Interviewer: How does a small helical binder grip a site where greasy side chains, exposed strand backbone and charges of both signs lie side by side?

Designer: It has to cover the nonpolar parts while giving the polar groups partners to replace the water they lose. Here the target is a DUF6129 family protein from Aeromonadaceae, and the binder has 93 residues. Every structure and outcome is a prediction, with no measured affinity behind it.

Interviewer: The target sequence is: MAAISENLLVQIAAAVAKNGFDKAGRSTVQQQFPDIKLTYCLLDEMGPKEPFREYDGFSLFLVGNSDHCLSLTNILNEATGVVLAEE

The starting binder is: PSEEERKQAAIRAYWERIAAIALERGLATEEELLEIGPAHIVSLLMFAQHGGDPEEFIRNIRNALRKRIPRAGEEDLDEFERELREVLRELMQ

The predicted pose of the binder on its target:
């Protein structure tokens, strides 16, 4: 399972900002990071949850699969996926 | 609305129905449901965007609901599963 590092998050955020949020852009970014599940949503769908990182036009959340349940996490070592929430 | 917007709206509407049932039956507070909702919605979005086996997904979601809404009995979980199956049919159109 791929580890998510600070440097990897920087690369993901840059790719998202460059490629945008339409279907083609999402596909391009996912191809750059084939070992990491990238899930796109609207920021409103995240409710009151605080993002792990805030960027211009979107926010980034971390998700983990500990305890056989998908959950949001603020601990990078626990993350197995990334949610990209468009503002 | 685009196909993606339609599916996202269906997932949000599905969660609102689950939350309404849980509130009506006293299974969770509104504050507890606000904590649960984002991860639950993301789970469905991940399935819609990345695929998988629907029956395995349904079992996993049912188990997650059992864990996150511990006051829900098996009859409550059966109803939640019916709602989940309905939204999955809508997402597969």
């Amino acid at each position: 399972m791929a580890a998510i590092s600070e440097n990897l998050l920087v690369q993901i955020a840059a790719a998202v900002a460059k490629n945008g949020f339409d279907k083609a852009g999402r596909s391009t970014v996912q191809q750059q990071f084939p070992d990491i599940k990238l899930t796109y949503c609207l920021l409103d769908e995240m409710g009151p949850k605080e993002p792990f990182r805030e960027y211009d036009g979107f926010s980034l959340f971390l998700v983990g699969n500990s305890d056989h349940c998908l959950s949001l996490t603020n601990i990078l070592n626990e993350a197995t996926g990334v949610v990209l929430a468009e503002e | 609305p685009s196909e993606e917007e339609r599916k996202q709206a269906a997932i949000r509407a599905y969660w609102e129905r689950i939350a309404a049932i849980a509130l009506e039956r006293g299974l969770a507070t509104e504050e507890e449901l606000l904590e649960i909702g984002p991860a639950h919605i993301v789970s469905l979005l991940m399935f819609a965007q990345h695929g998988g086996d629907p029956e395995e997904f349904i079992r996993n979601i049912r188990n997650a609901l059992r864990k996150r809404i511990p006051r829900a009995g098996e009859e409550d979980l059966d109803e939640f599963e019916r709602e989940l199956r309905e939204v999955l049919r809508e997402l597969m159109q």

Each variant is compared with the template, the best design so far. What do E4D and Q8R do together? In binder helix 1, Glu4 forms a salt bridge with target Arg26, while Gln8 only grazes target Tyr40, Cys41, Leu42 and Glu45.

Designer: Computed binding goes up sharply, and this becomes the template. Asp4 keeps the salt bridge, while Arg8 packs against target Leu42 and pairs with Glu45. Either substitution could be responsible.

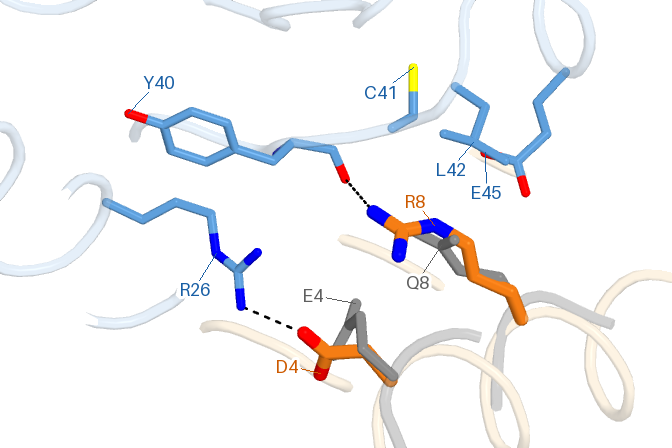
Q8R and E4D near target Arg26, Leu42 and Glu45, with old side chains gray, new ones orange and target residues blue. Only one of the repeated predictions is pictured each time, with dashes for its possible hydrogen bonds; the description keeps to bonds found in a majority of the models.

Interviewer: And L34M, in helix 2? Binder Leu34 only brushes target Pro48.

Designer: Predicted binding is essentially unchanged, so the template stays. Met34 is just as peripheral.

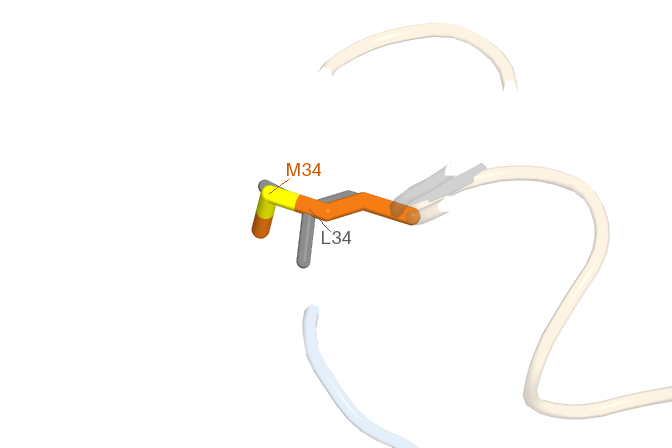
L34M, with no target residue close enough to be drawn.

Interviewer: What about E35S with A39H? Binder Glu35 holds target Lys49 by a salt bridge and a backbone hydrogen bond, and Ala39 hardly reaches target Leu70.

Designer: The calculation disfavors the pair. Ser35 still hydrogen-bonds to Lys49, and His39 adds contacts with target Lys49, Ser71 and Leu72. However, binder Leu45 loses its packing on target Cys41. The bulkier histidine may shift the helix, though the two substitutions can't be separated.

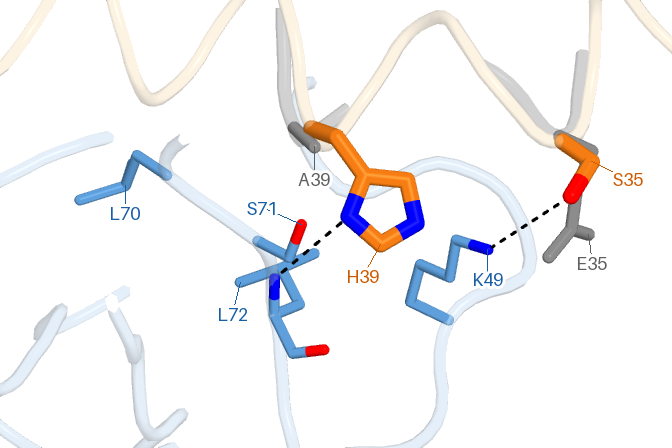
A39H and E35S, with target Lys49, Leu70, Ser71 and Leu72.

Interviewer: How does D4N fare, where binder Asp4 pairs with target Arg26?

Designer: It is a poorer predicted binder. Asn4 is similar in size but neutral, and scarcely meets the arginine, so the negative charge probably matters.

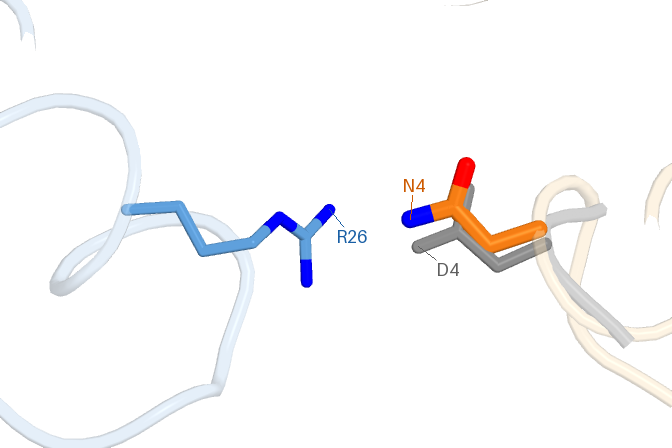
D4N beside target Arg26.

Interviewer: Suppose R8A accompanies A39H. Binder Arg8 contacts target Leu42 and Glu45, and Ala39 sits at the fringe of target Leu70.

Designer: Computed binding goes down steeply. Ala8 hardly reaches Glu45. His39 makes the same contacts as before, but binder Val42 leaves target Leu70 and binder Leu45 leaves target Cys41. The truncation, the histidine or both could be to blame.

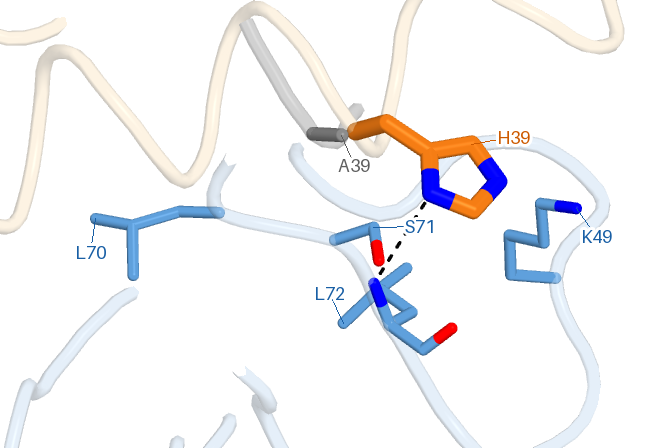
A39H among target Lys49, Leu70, Ser71 and Leu72.

Interviewer: In helix 3, what does R68L do? Binder Arg68 hydrogen-bonds to the backbone of target Leu70.

Designer: It is predicted to weaken binding. Leucine's side chain cannot donate that bond and finds no lasting contact. A new hydrogen bond from binder Lys67 to the backbone of target Asp67 apparently doesn't compensate.

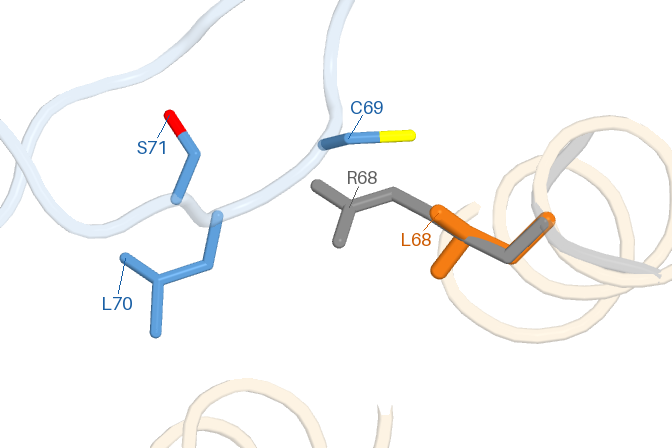
R68L near target Cys69, Leu70 and Ser71.

Interviewer: Binder Gln49, in helix 2, hydrogen-bonds to the backbone of target Tyr40. What happens with Q49Y?

Designer: That is strongly disfavored by the calculation, which no longer places the binder reliably. The ring may be too bulky so close to the strand.

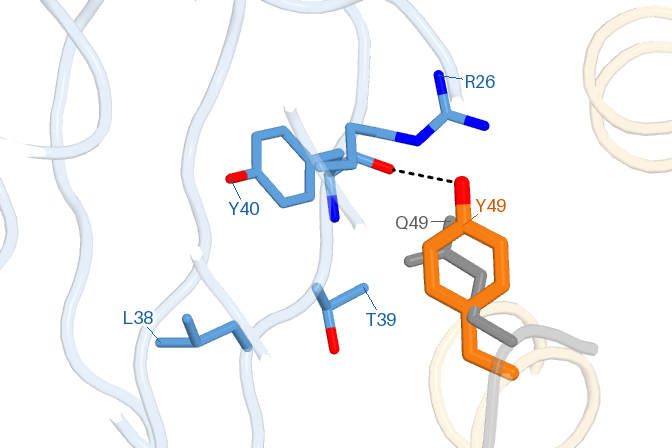
Q49Y with target Arg26, Leu38, Thr39 and Tyr40.

Interviewer: And Q49N, a shorter amide in place of the one bonding to target Tyr40?

Designer: It too is a much poorer predicted binder, with no trustworthy docking arrangement. Lost reach is a possible reason, but there are no dependable contacts to confirm it.

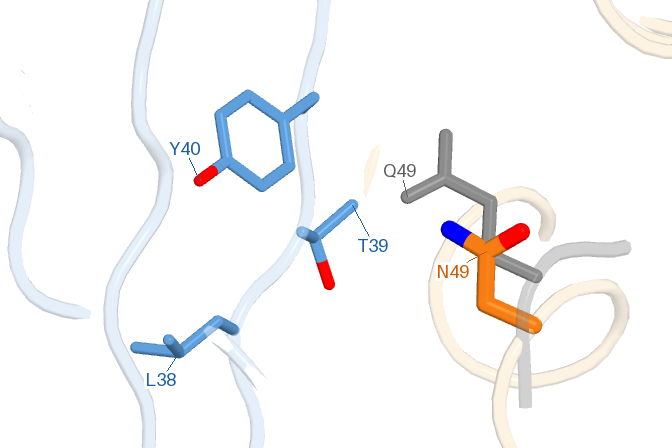
Q49N beside target Leu38, Thr39 and Tyr40.

Interviewer: What about L45Y? Binder Leu45, also in helix 2, rests against target Cys41.

Designer: Computed binding goes up, and the variant becomes the template. Tyr45 keeps the Cys41 contact while packing against and hydrogen-bonding to target Glu45. Binder Val42 also picks up target Val83. A ring tipped with a hydroxyl seems to suit a spot where nonpolar surface borders a carboxylate.

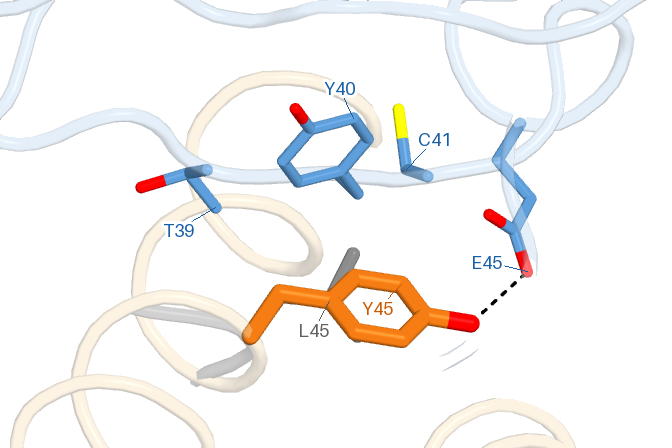
L45Y with target Thr39, Tyr40, Cys41 and Glu45.

Interviewer: How about R12H with L34M? In helix 1, binder Arg12 forms salt bridges with target Asp44 and Glu45 and packs on the latter. Leu34 skims target Pro48.

Designer: The calculation shows no real preference, and the template stands. His12 packs on and hydrogen-bonds to Glu45, while Met34 makes no persistent contact. Binder Arg8 now forms a salt bridge with Glu45, perhaps offsetting those lost.

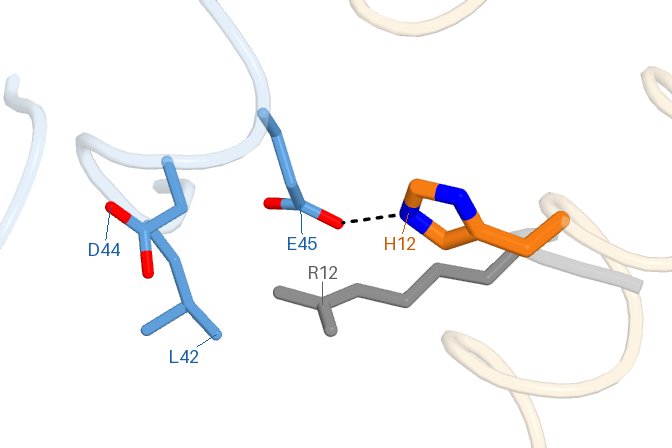
R12H near target Leu42, Asp44 and Glu45.

Interviewer: In this template, binder Arg8 packs against target Leu42. What does R8M do?

Designer: It is predicted to weaken binding greatly, and the binder's placement becomes uncertain. Methionine is long but lacks a polar tip, which may matter beside target Glu45.

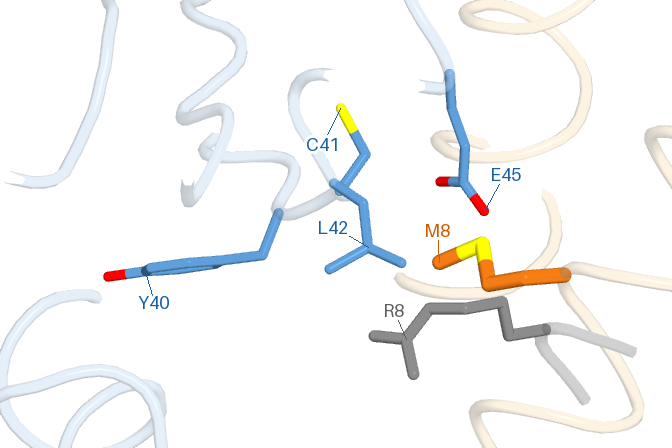
R8M with target Tyr40, Cys41, Leu42 and Glu45.

Interviewer: And R8Q, returning that Leu42 contact position to its starting residue?

Designer: Computed binding holds about level, so Arg8 stays. Gln8 packs on target Leu42 too, and binder Ile41 gains contact with target Glu45. With Tyr45 in the binder, a long polar side chain appears sufficient even without a charge.

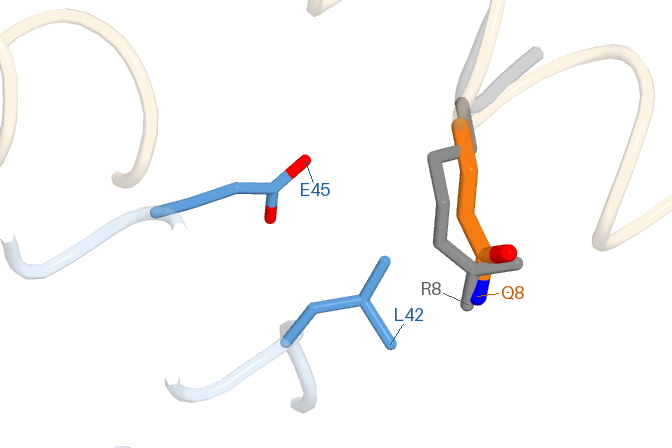
R8Q beside target Leu42 and Glu45.

Interviewer: What about L34E with Y45M? Binder Leu34 lies just within reach of target Pro48, and Tyr45 engages target Cys41 and Glu45.

Designer: The pair is heavily disfavored by the calculation. Glu34 has no stable partner, and Met45 makes only glancing contacts. Binder Arg12 loses its bridge to target Asp44, and Val42 loses target Val83. Removing the tyrosine is the likelier cause, but the added charge could contribute.

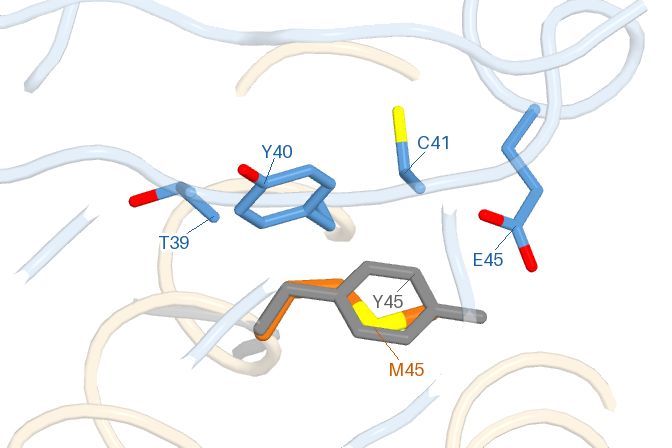
Y45M with target Thr39, Tyr40, Cys41 and Glu45.

Interviewer: And Y45I alone, replacing the ring that packs on target Cys41 and hydrogen-bonds to target Glu45?

Designer: Computed binding goes down a long way. Ile45 packs on target Thr39 instead, and the same Asp44 and Val83 contacts disappear. This suggests tyrosine's reach and hydroxyl help seat the neighboring residues as well.

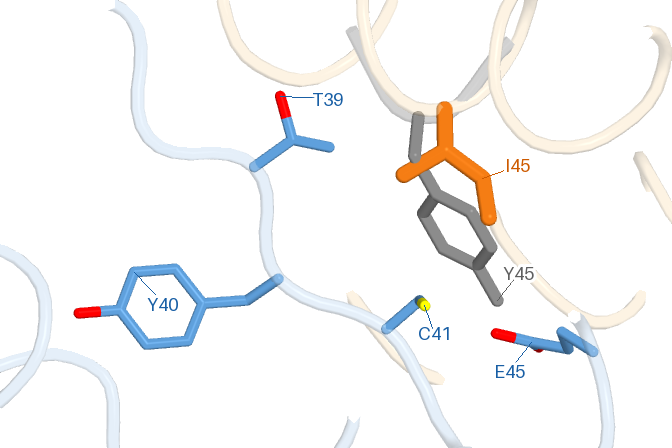
Y45I with target Thr39, Tyr40, Cys41 and Glu45.

Interviewer: What does Q49D do to the binder position that bonds with the backbone of target Tyr40?

Designer: Predicted binding is about the same, and the template keeps Gln49. Asp49 only skims target Leu38, Thr39 and Tyr40, so the hydrogen bond seems dispensable here. Nor can shortness alone account for the asparagine result, although that came on an earlier template. The contacts don't explain the difference.

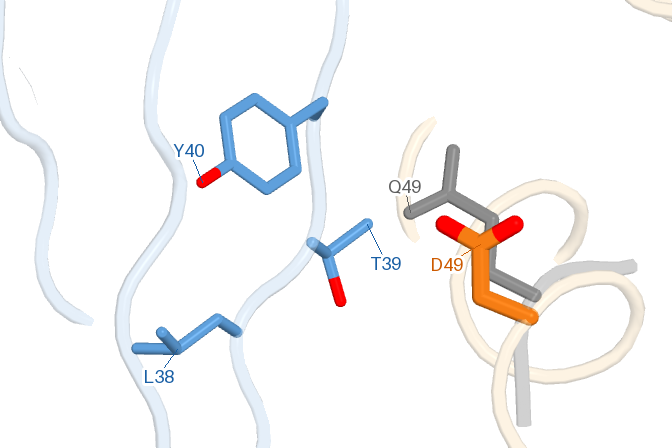
Q49D beside target Leu38, Thr39 and Tyr40.

Interviewer: And R8Y with Q49R, changing the binder's contacts with target Leu42 and the Tyr40 backbone?

Designer: This is a far poorer predicted binder, with no reliable placement. Either the rigid ring at 8 or the long positive side chain at 49 might fit badly.

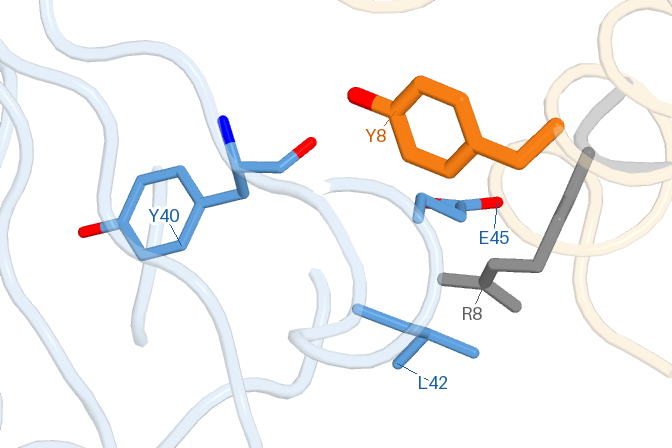
R8Y near target Tyr40, Leu42 and Glu45, with the variant laid onto the earlier design's pose.

Interviewer: What about E35Q? Binder Glu35 has its salt bridge and backbone hydrogen bond to target Lys49.

Designer: It is predicted to strengthen binding, and becomes the template. Gln35 keeps the backbone bond and trades the salt bridge for a hydrogen bond. A neutral amide may cost less to strip of water, though the contacts alone don't explain the gain.

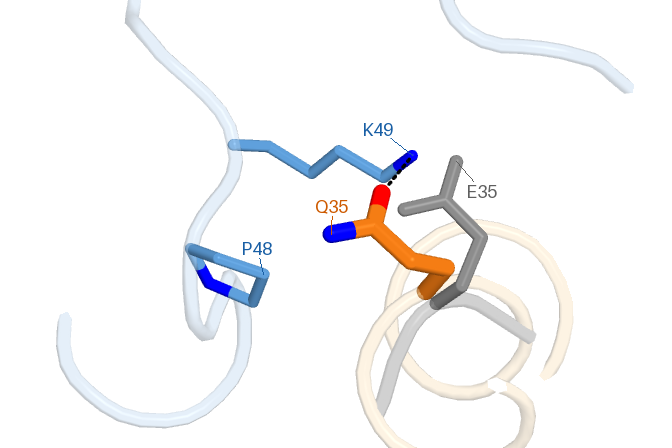
E35Q near target Pro48 and Lys49.

Interviewer: Which design comes out best overall?

Designer: That one, carrying E4D, Q8R, E35Q and L45Y. It is a far better predicted binder than the start, with a confidently modelled interface. Its sequence is: PSEDERKRAAIRAYWERIAAIALERGLATEEELLQIGPAHIVSLYMFAQHGGDPEEFIRNIRNALRKRIPRAGEEDLDEFERELREVLRELMQ

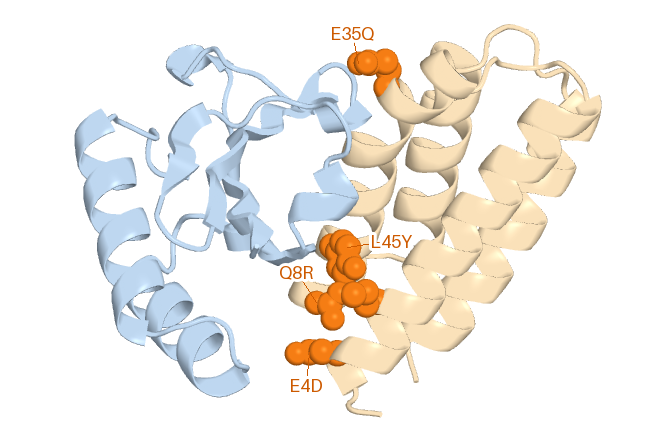
The final complex, with the target pale blue, the binder pale orange and side chains that differ from the start as orange spheres.

Interviewer: So what does this target want from a binder?

Designer: On binder helix 1, the predictions favor an acid at 4 for target Arg26, a long polar residue at 8 over target Leu42, and a hydrogen-bond donor at 12 for target Glu45.

On helix 2, they favor Tyr45 spanning target Cys41 and Glu45, Gln35 against target Lys49, and glutamine or aspartate at 49 beside the Tyr40 strand. Binder Pro38, Val42 and Met46 provide nonpolar packing across target Met46, Leu70 and Val83, and binder His50 bonds to the target strand, though none of those four is varied. On helix 3, arginine at 68 is preferred to leucine, probably for its bond to target backbone.

The predictions argue against asparagine at binder position 4, methionine at 8, isoleucine at 45, and tyrosine or asparagine at 49. His39 also calls for caution: both variants carrying it lose computed binding despite its extra contacts, although it never appears alone.